Q: The target is an Activator of Hsp90 ATPase 1 family protein from Hirschia.

Target sequence: MSTNEFNYTIYIDAPPQKVWDTITEHEGPRDWWSDTHMLSTFKSGSTIVFRRGENDDVQGEVLESEAPHKLIHTFRVGGFGPMYHEGVSLVTFQIETNGPSTMLTVKHQGFPDNSAVLKGVSKGWPAILSSMKSYIETGKALRYADWGDRIEQSKVQDDRPANKDNFQVI

Starting minibinder: SIFDAILERAPDPDFRERLRRAIERARRMLREADDDGDDDDESRALLAIIYVLRGYESGDPEAFRQALERAEEALR

A: All structures and binding outcomes here are computed predictions, not measurements.

Q: What does glutamate in place of Ser43, in the binder's third helix, do?

A: Predicted affinity rises, and the mutation is kept. Neither side chain touches the target steadily, and binder Ala33 loses a backbone hydrogen bond to target Lys70, so the contacts leave the gain unexplained.

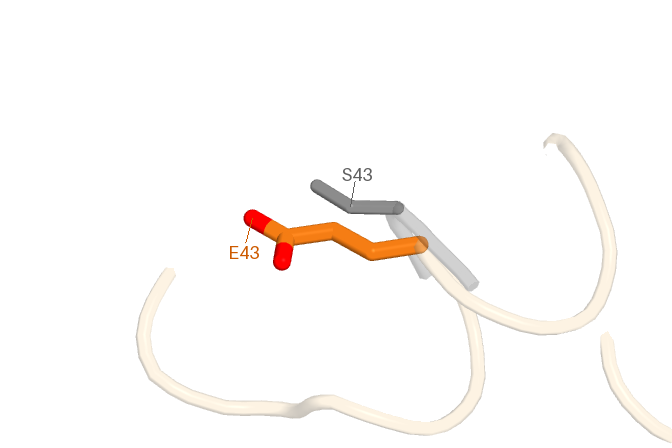
Glutamate in place of Ser43, with no target residue near enough to draw; close-ups show old side chains gray, new ones orange and target residues blue. The close-ups each come from a single predicted structure, whose polar contacts are dashed; the text follows the consensus of the predictions, so the two can differ.

Q: What about arginine in place of Asp35, in the second helix, with lysine in place of Leu46, in the third?

A: The pair comes out ahead in the prediction and is carried forward. Leu46 packs against target Ile72 and Leu90. Lysine keeps the Leu90 contact and adds hydrogen bonds to target Thr92 and Gln109, despite the like charge of target Lys107 nearby. Asp35 only grazes the target, including acidic Glu96, and arginine makes no steady contact. Lysine's greasy stem and polar tip seem well suited, but either mutation could be responsible.

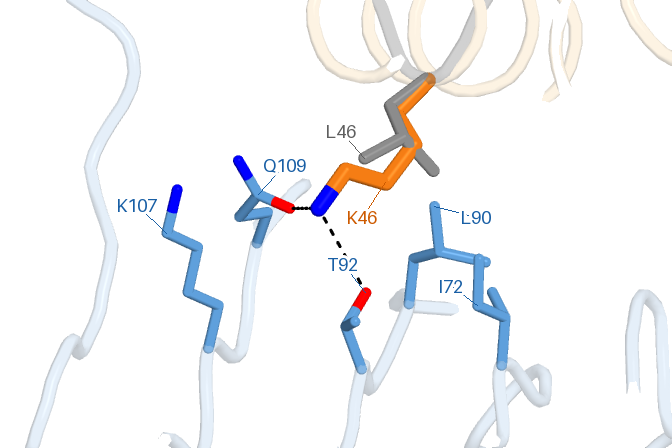
Lysine in place of Leu46, with target Ile72, Leu90, Thr92, Lys107 and Gln109.

Q: And phenylalanine in place of Leu30, in the second helix?

A: Predicted affinity falls sharply, so leucine stays. Leucine rests on target Ile72, and the ring touches both Ile72 and Glu64. However, binder Asp34 loses its packing against Glu64, and binder Ile49 against target Leu63. The larger side chain may disturb its neighbors' fit.

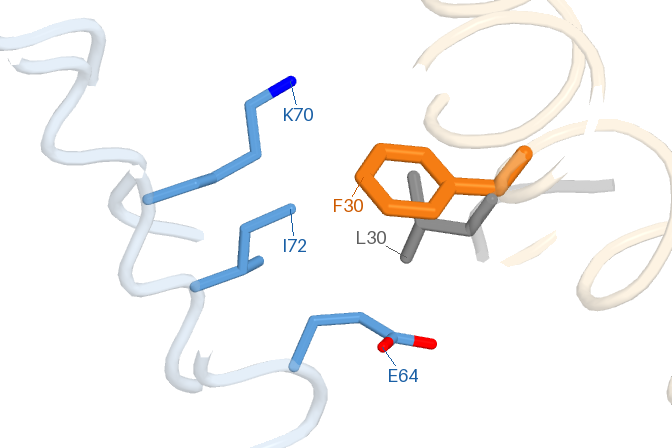
Phenylalanine in place of Leu30, with target Glu64, Lys70 and Ile72.

Q: How does leucine in place of Ile50, in the third helix, fare?

A: It is predicted to be tolerated, with no gain, and is not kept. Both isomers lie against target Leu90 and Gly110, while leucine trades target Gln109 for Met1. Either hydrophobic shape appears to serve.

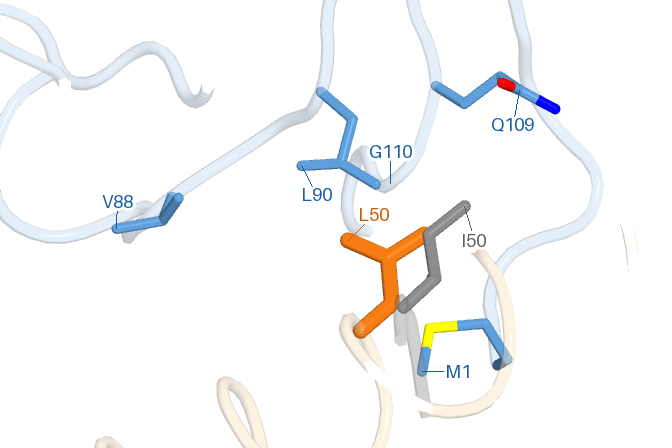
Leucine in place of Ile50, with target Met1, Leu90, Gln109 and Gly110.

Q: What happens with aspartate in place of Leu30?

A: It is predicted to be severely damaging and is discarded. No reliable bound arrangement emerges. Aspartate would presumably replace hydrophobic contact on target Ile72 with a negative charge near target Glu64. Together with phenylalanine, this suggests that both size and chemistry matter here.

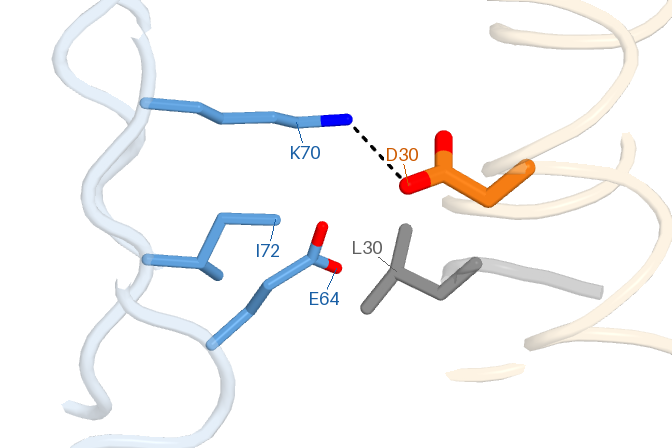
Aspartate in place of Leu30, with target Glu64, Lys70 and Ile72.

Q: And aspartate in place of Ser1, at the binder's N terminus?

A: It comes out behind in the prediction, so serine remains. Serine just brushes target Glu61, whereas aspartate sets a negative charge beside it. Repulsion is the likely cost.

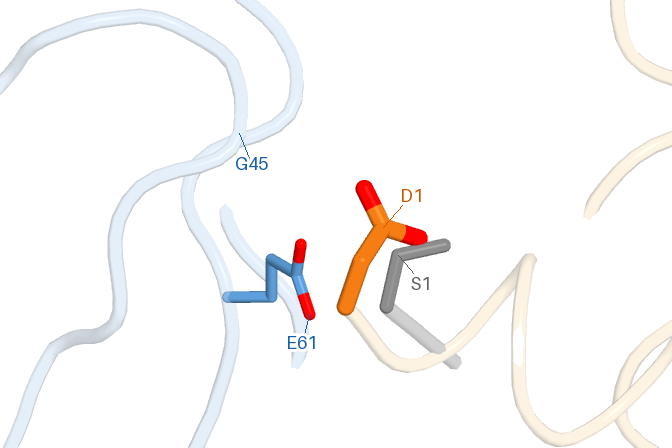
Aspartate in place of Ser1, with target Gly45 and Glu61.

Q: The next round has glycine in place of Ile2, in the first helix, and valine in place of Leu53, in the third. What follows?

A: Predicted affinity drops steeply, and both are dropped. Position 2 keeps its backbone hydrogen bond to target Glu61, and position 53 still touches target Val88. Glycine may loosen the helix, and valine may cover less surface, but the contacts do not show which matters.

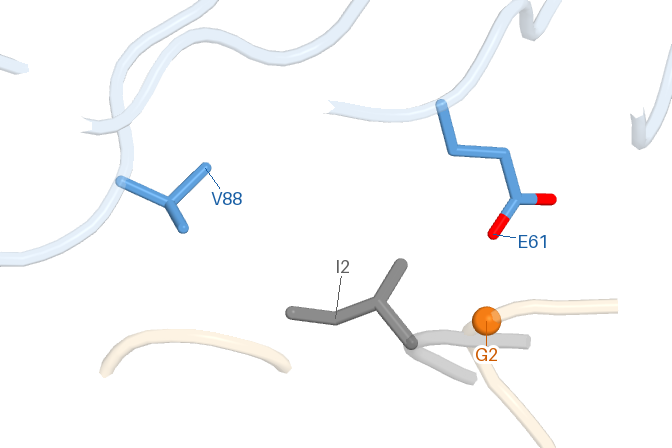
Glycine in place of Ile2, with target Glu61 and Val88.

Q: What about arginine in place of Ile2, alone?

A: This falls far behind the best design so far in the prediction, and isoleucine stays. The backbone bond to target Glu61 survives, but arginine approaches positively charged target Arg76. Repulsion may contribute, as may losing the hydrophobic side chain, which glycine also lacks.

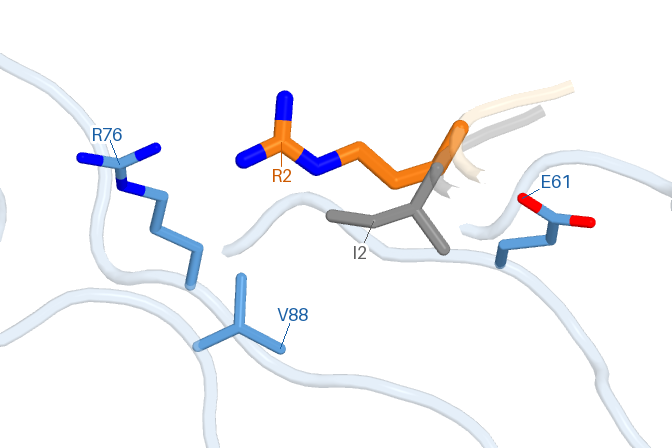
Arginine in place of Ile2, with target Glu61, Arg76 and Val88.

Q: What comes of serine in place of Glu43 with isoleucine in place of Lys46?

A: The combination is predicted to be very damaging and is rejected. In the best design so far, Glu43 now forms a salt bridge with target Lys107 and a hydrogen bond with target Gln109; serine makes neither. Isoleucine retains target Leu90 but loses lysine's bonds to Thr92 and Gln109. This polar network probably matters, though the two losses cannot be separated.

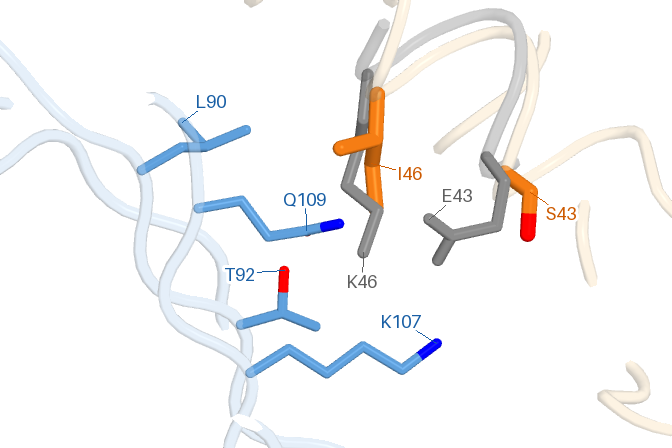
Isoleucine in place of Lys46 and serine in place of Glu43, with target Leu90, Thr92, Lys107 and Gln109.

Q: And tryptophan in place of Arg54, in the third helix?

A: Predicted affinity falls, so arginine is retained. Arginine hydrogen-bonds to the target backbone at Glu86 and Val88. Tryptophan keeps only the Val88 bond and leans on target Gly110 and Phe111. The rigid ring may fit these loops less well than a flexible chain.

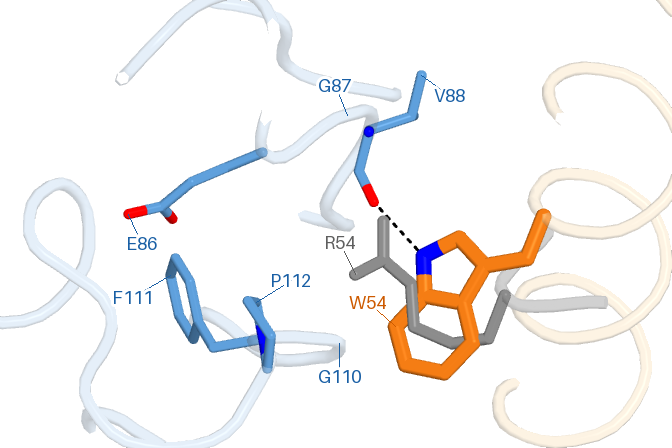
Tryptophan in place of Arg54, with target Glu86, Val88, Gly110 and Phe111.

Q: How about alanine in place of Phe3, in the first helix, with arginine in place of Glu42, in the third?

A: They come out far behind in the prediction, and neither is kept. The binder has no dependable placement on the target. Phe3 normally packs against target Leu63, and Glu42 forms a salt bridge with target Lys70. Shrinking the first or reversing the second's charge could each explain the loss.

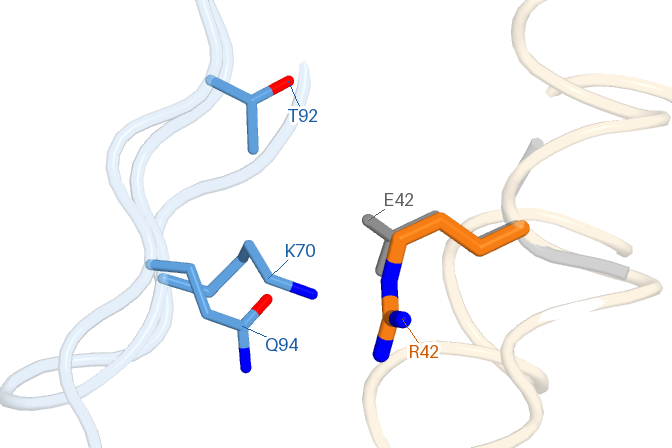
Arginine in place of Glu42, laid onto the earlier design's pose, with target Lys70, Thr92 and Gln94.

Q: What does serine in place of Arg31, in the second helix, do alongside leucine in place of Ile50?

A: Predicted affinity holds about level, and the best design so far stands. Arginine and serine both merely skim target Glu64, while leucine matches isoleucine's contacts with target Leu90, Gln109 and Gly110. Since leucine alone is also neutral, Arg31 seems to add little in this design.

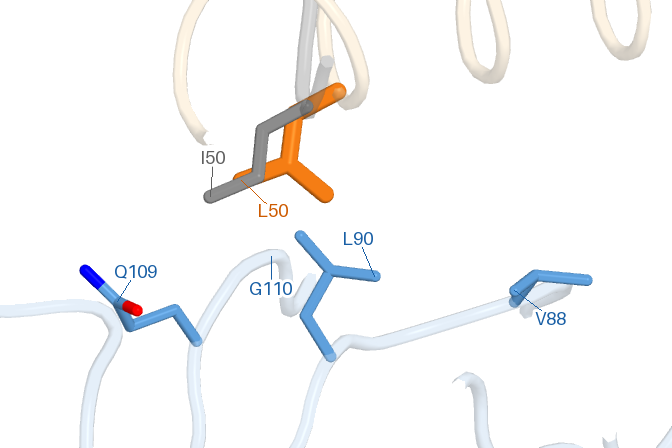
Leucine in place of Ile50, with target Leu90, Gln109 and Gly110.

Q: And valine in place of Asp34, in the second helix, with phenylalanine in place of Leu53?

A: The pair is predicted to be advantageous and joins the best design so far. Asp34 has a salt bridge with target Lys70 but sits near acidic Glu64 and Glu66. Valine gives up the bridge and packs against all three without repulsion. Phenylalanine keeps leucine's contact with target Val88 and reaches Thr74 too. Charge relief and broader packing are both plausible causes, and neither is isolated.

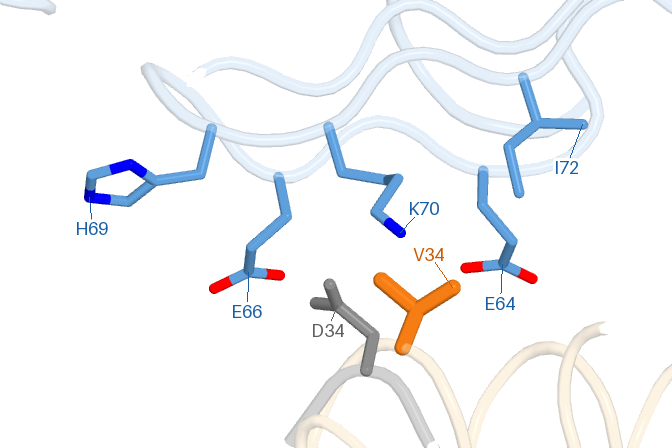
Valine in place of Asp34, with target Glu64, Glu66 and Lys70.

Q: What about glutamine in place of Arg27, in the second helix, with valine in place of Ile49, in the third?

A: Both together are predicted to be tolerated, but are not adopted. Arg27 only grazes target Glu61, Leu63 and Glu64, and glutamine just Glu64. Either residue at 49 scarcely reaches target Leu63. There seems to be little contact to lose.

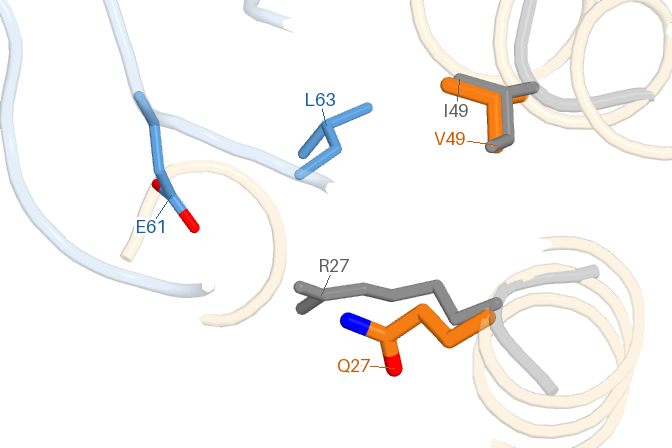
Glutamine in place of Arg27 and valine in place of Ile49, with target Glu61 and Leu63.

Q: And methionine in place of Arg54?

A: Predicted affinity is essentially unchanged, and arginine stays. Methionine gives up both hydrogen bonds to the target backbone and packs against target Met1. Those bonds thus appear replaceable, and tryptophan's setback may owe more to shape.

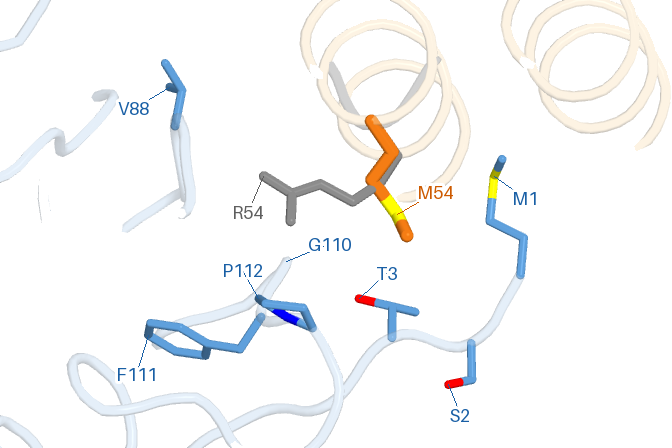
Methionine in place of Arg54, with target Met1, Val88, Gly110 and Phe111.

Q: Which design is best overall?

A: The one carrying Val34, Arg35, Glu43, Lys46 and Phe53. It comes out far ahead of the start in the prediction, with a confidently modelled interface.

Its sequence: SIFDAILERAPDPDFRERLRRAIERARRMLREAVRDGDDDDEERAKLAIIYVFRGYESGDPEAFRQALERAEEALR

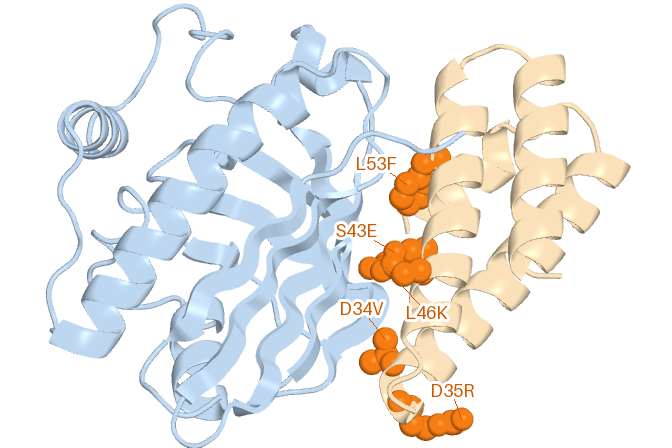
The final complex, target pale blue and binder pale orange, with side chains that differ from the start as orange spheres.

Q: What does this target want from a binder?

A: The predictions favor hydrophobic contacts along its strands: binder Leu30 on target Leu63 and Ile72, and isoleucine or leucine at 50 on target Leu90. They also favor keeping binder Ile2. Paired mutations suggest a ring at 3 on target Leu63, another at 53 on target Thr74 and Val88, and an uncharged residue at 34.

On the polar side, also judging mostly from pairs, they favor binder Glu42 and Glu43 facing target Lys70 and Lys107, and binder Lys46 bonding to target Thr92 and Gln109. Position 54 accepts flexible arginine or methionine, while 27, 31 and 49 appear permissive.

They disfavor phenylalanine or aspartate at 30, tryptophan at 54, aspartate at 1 beside target Glu61, and arginine at 2 near target Arg76.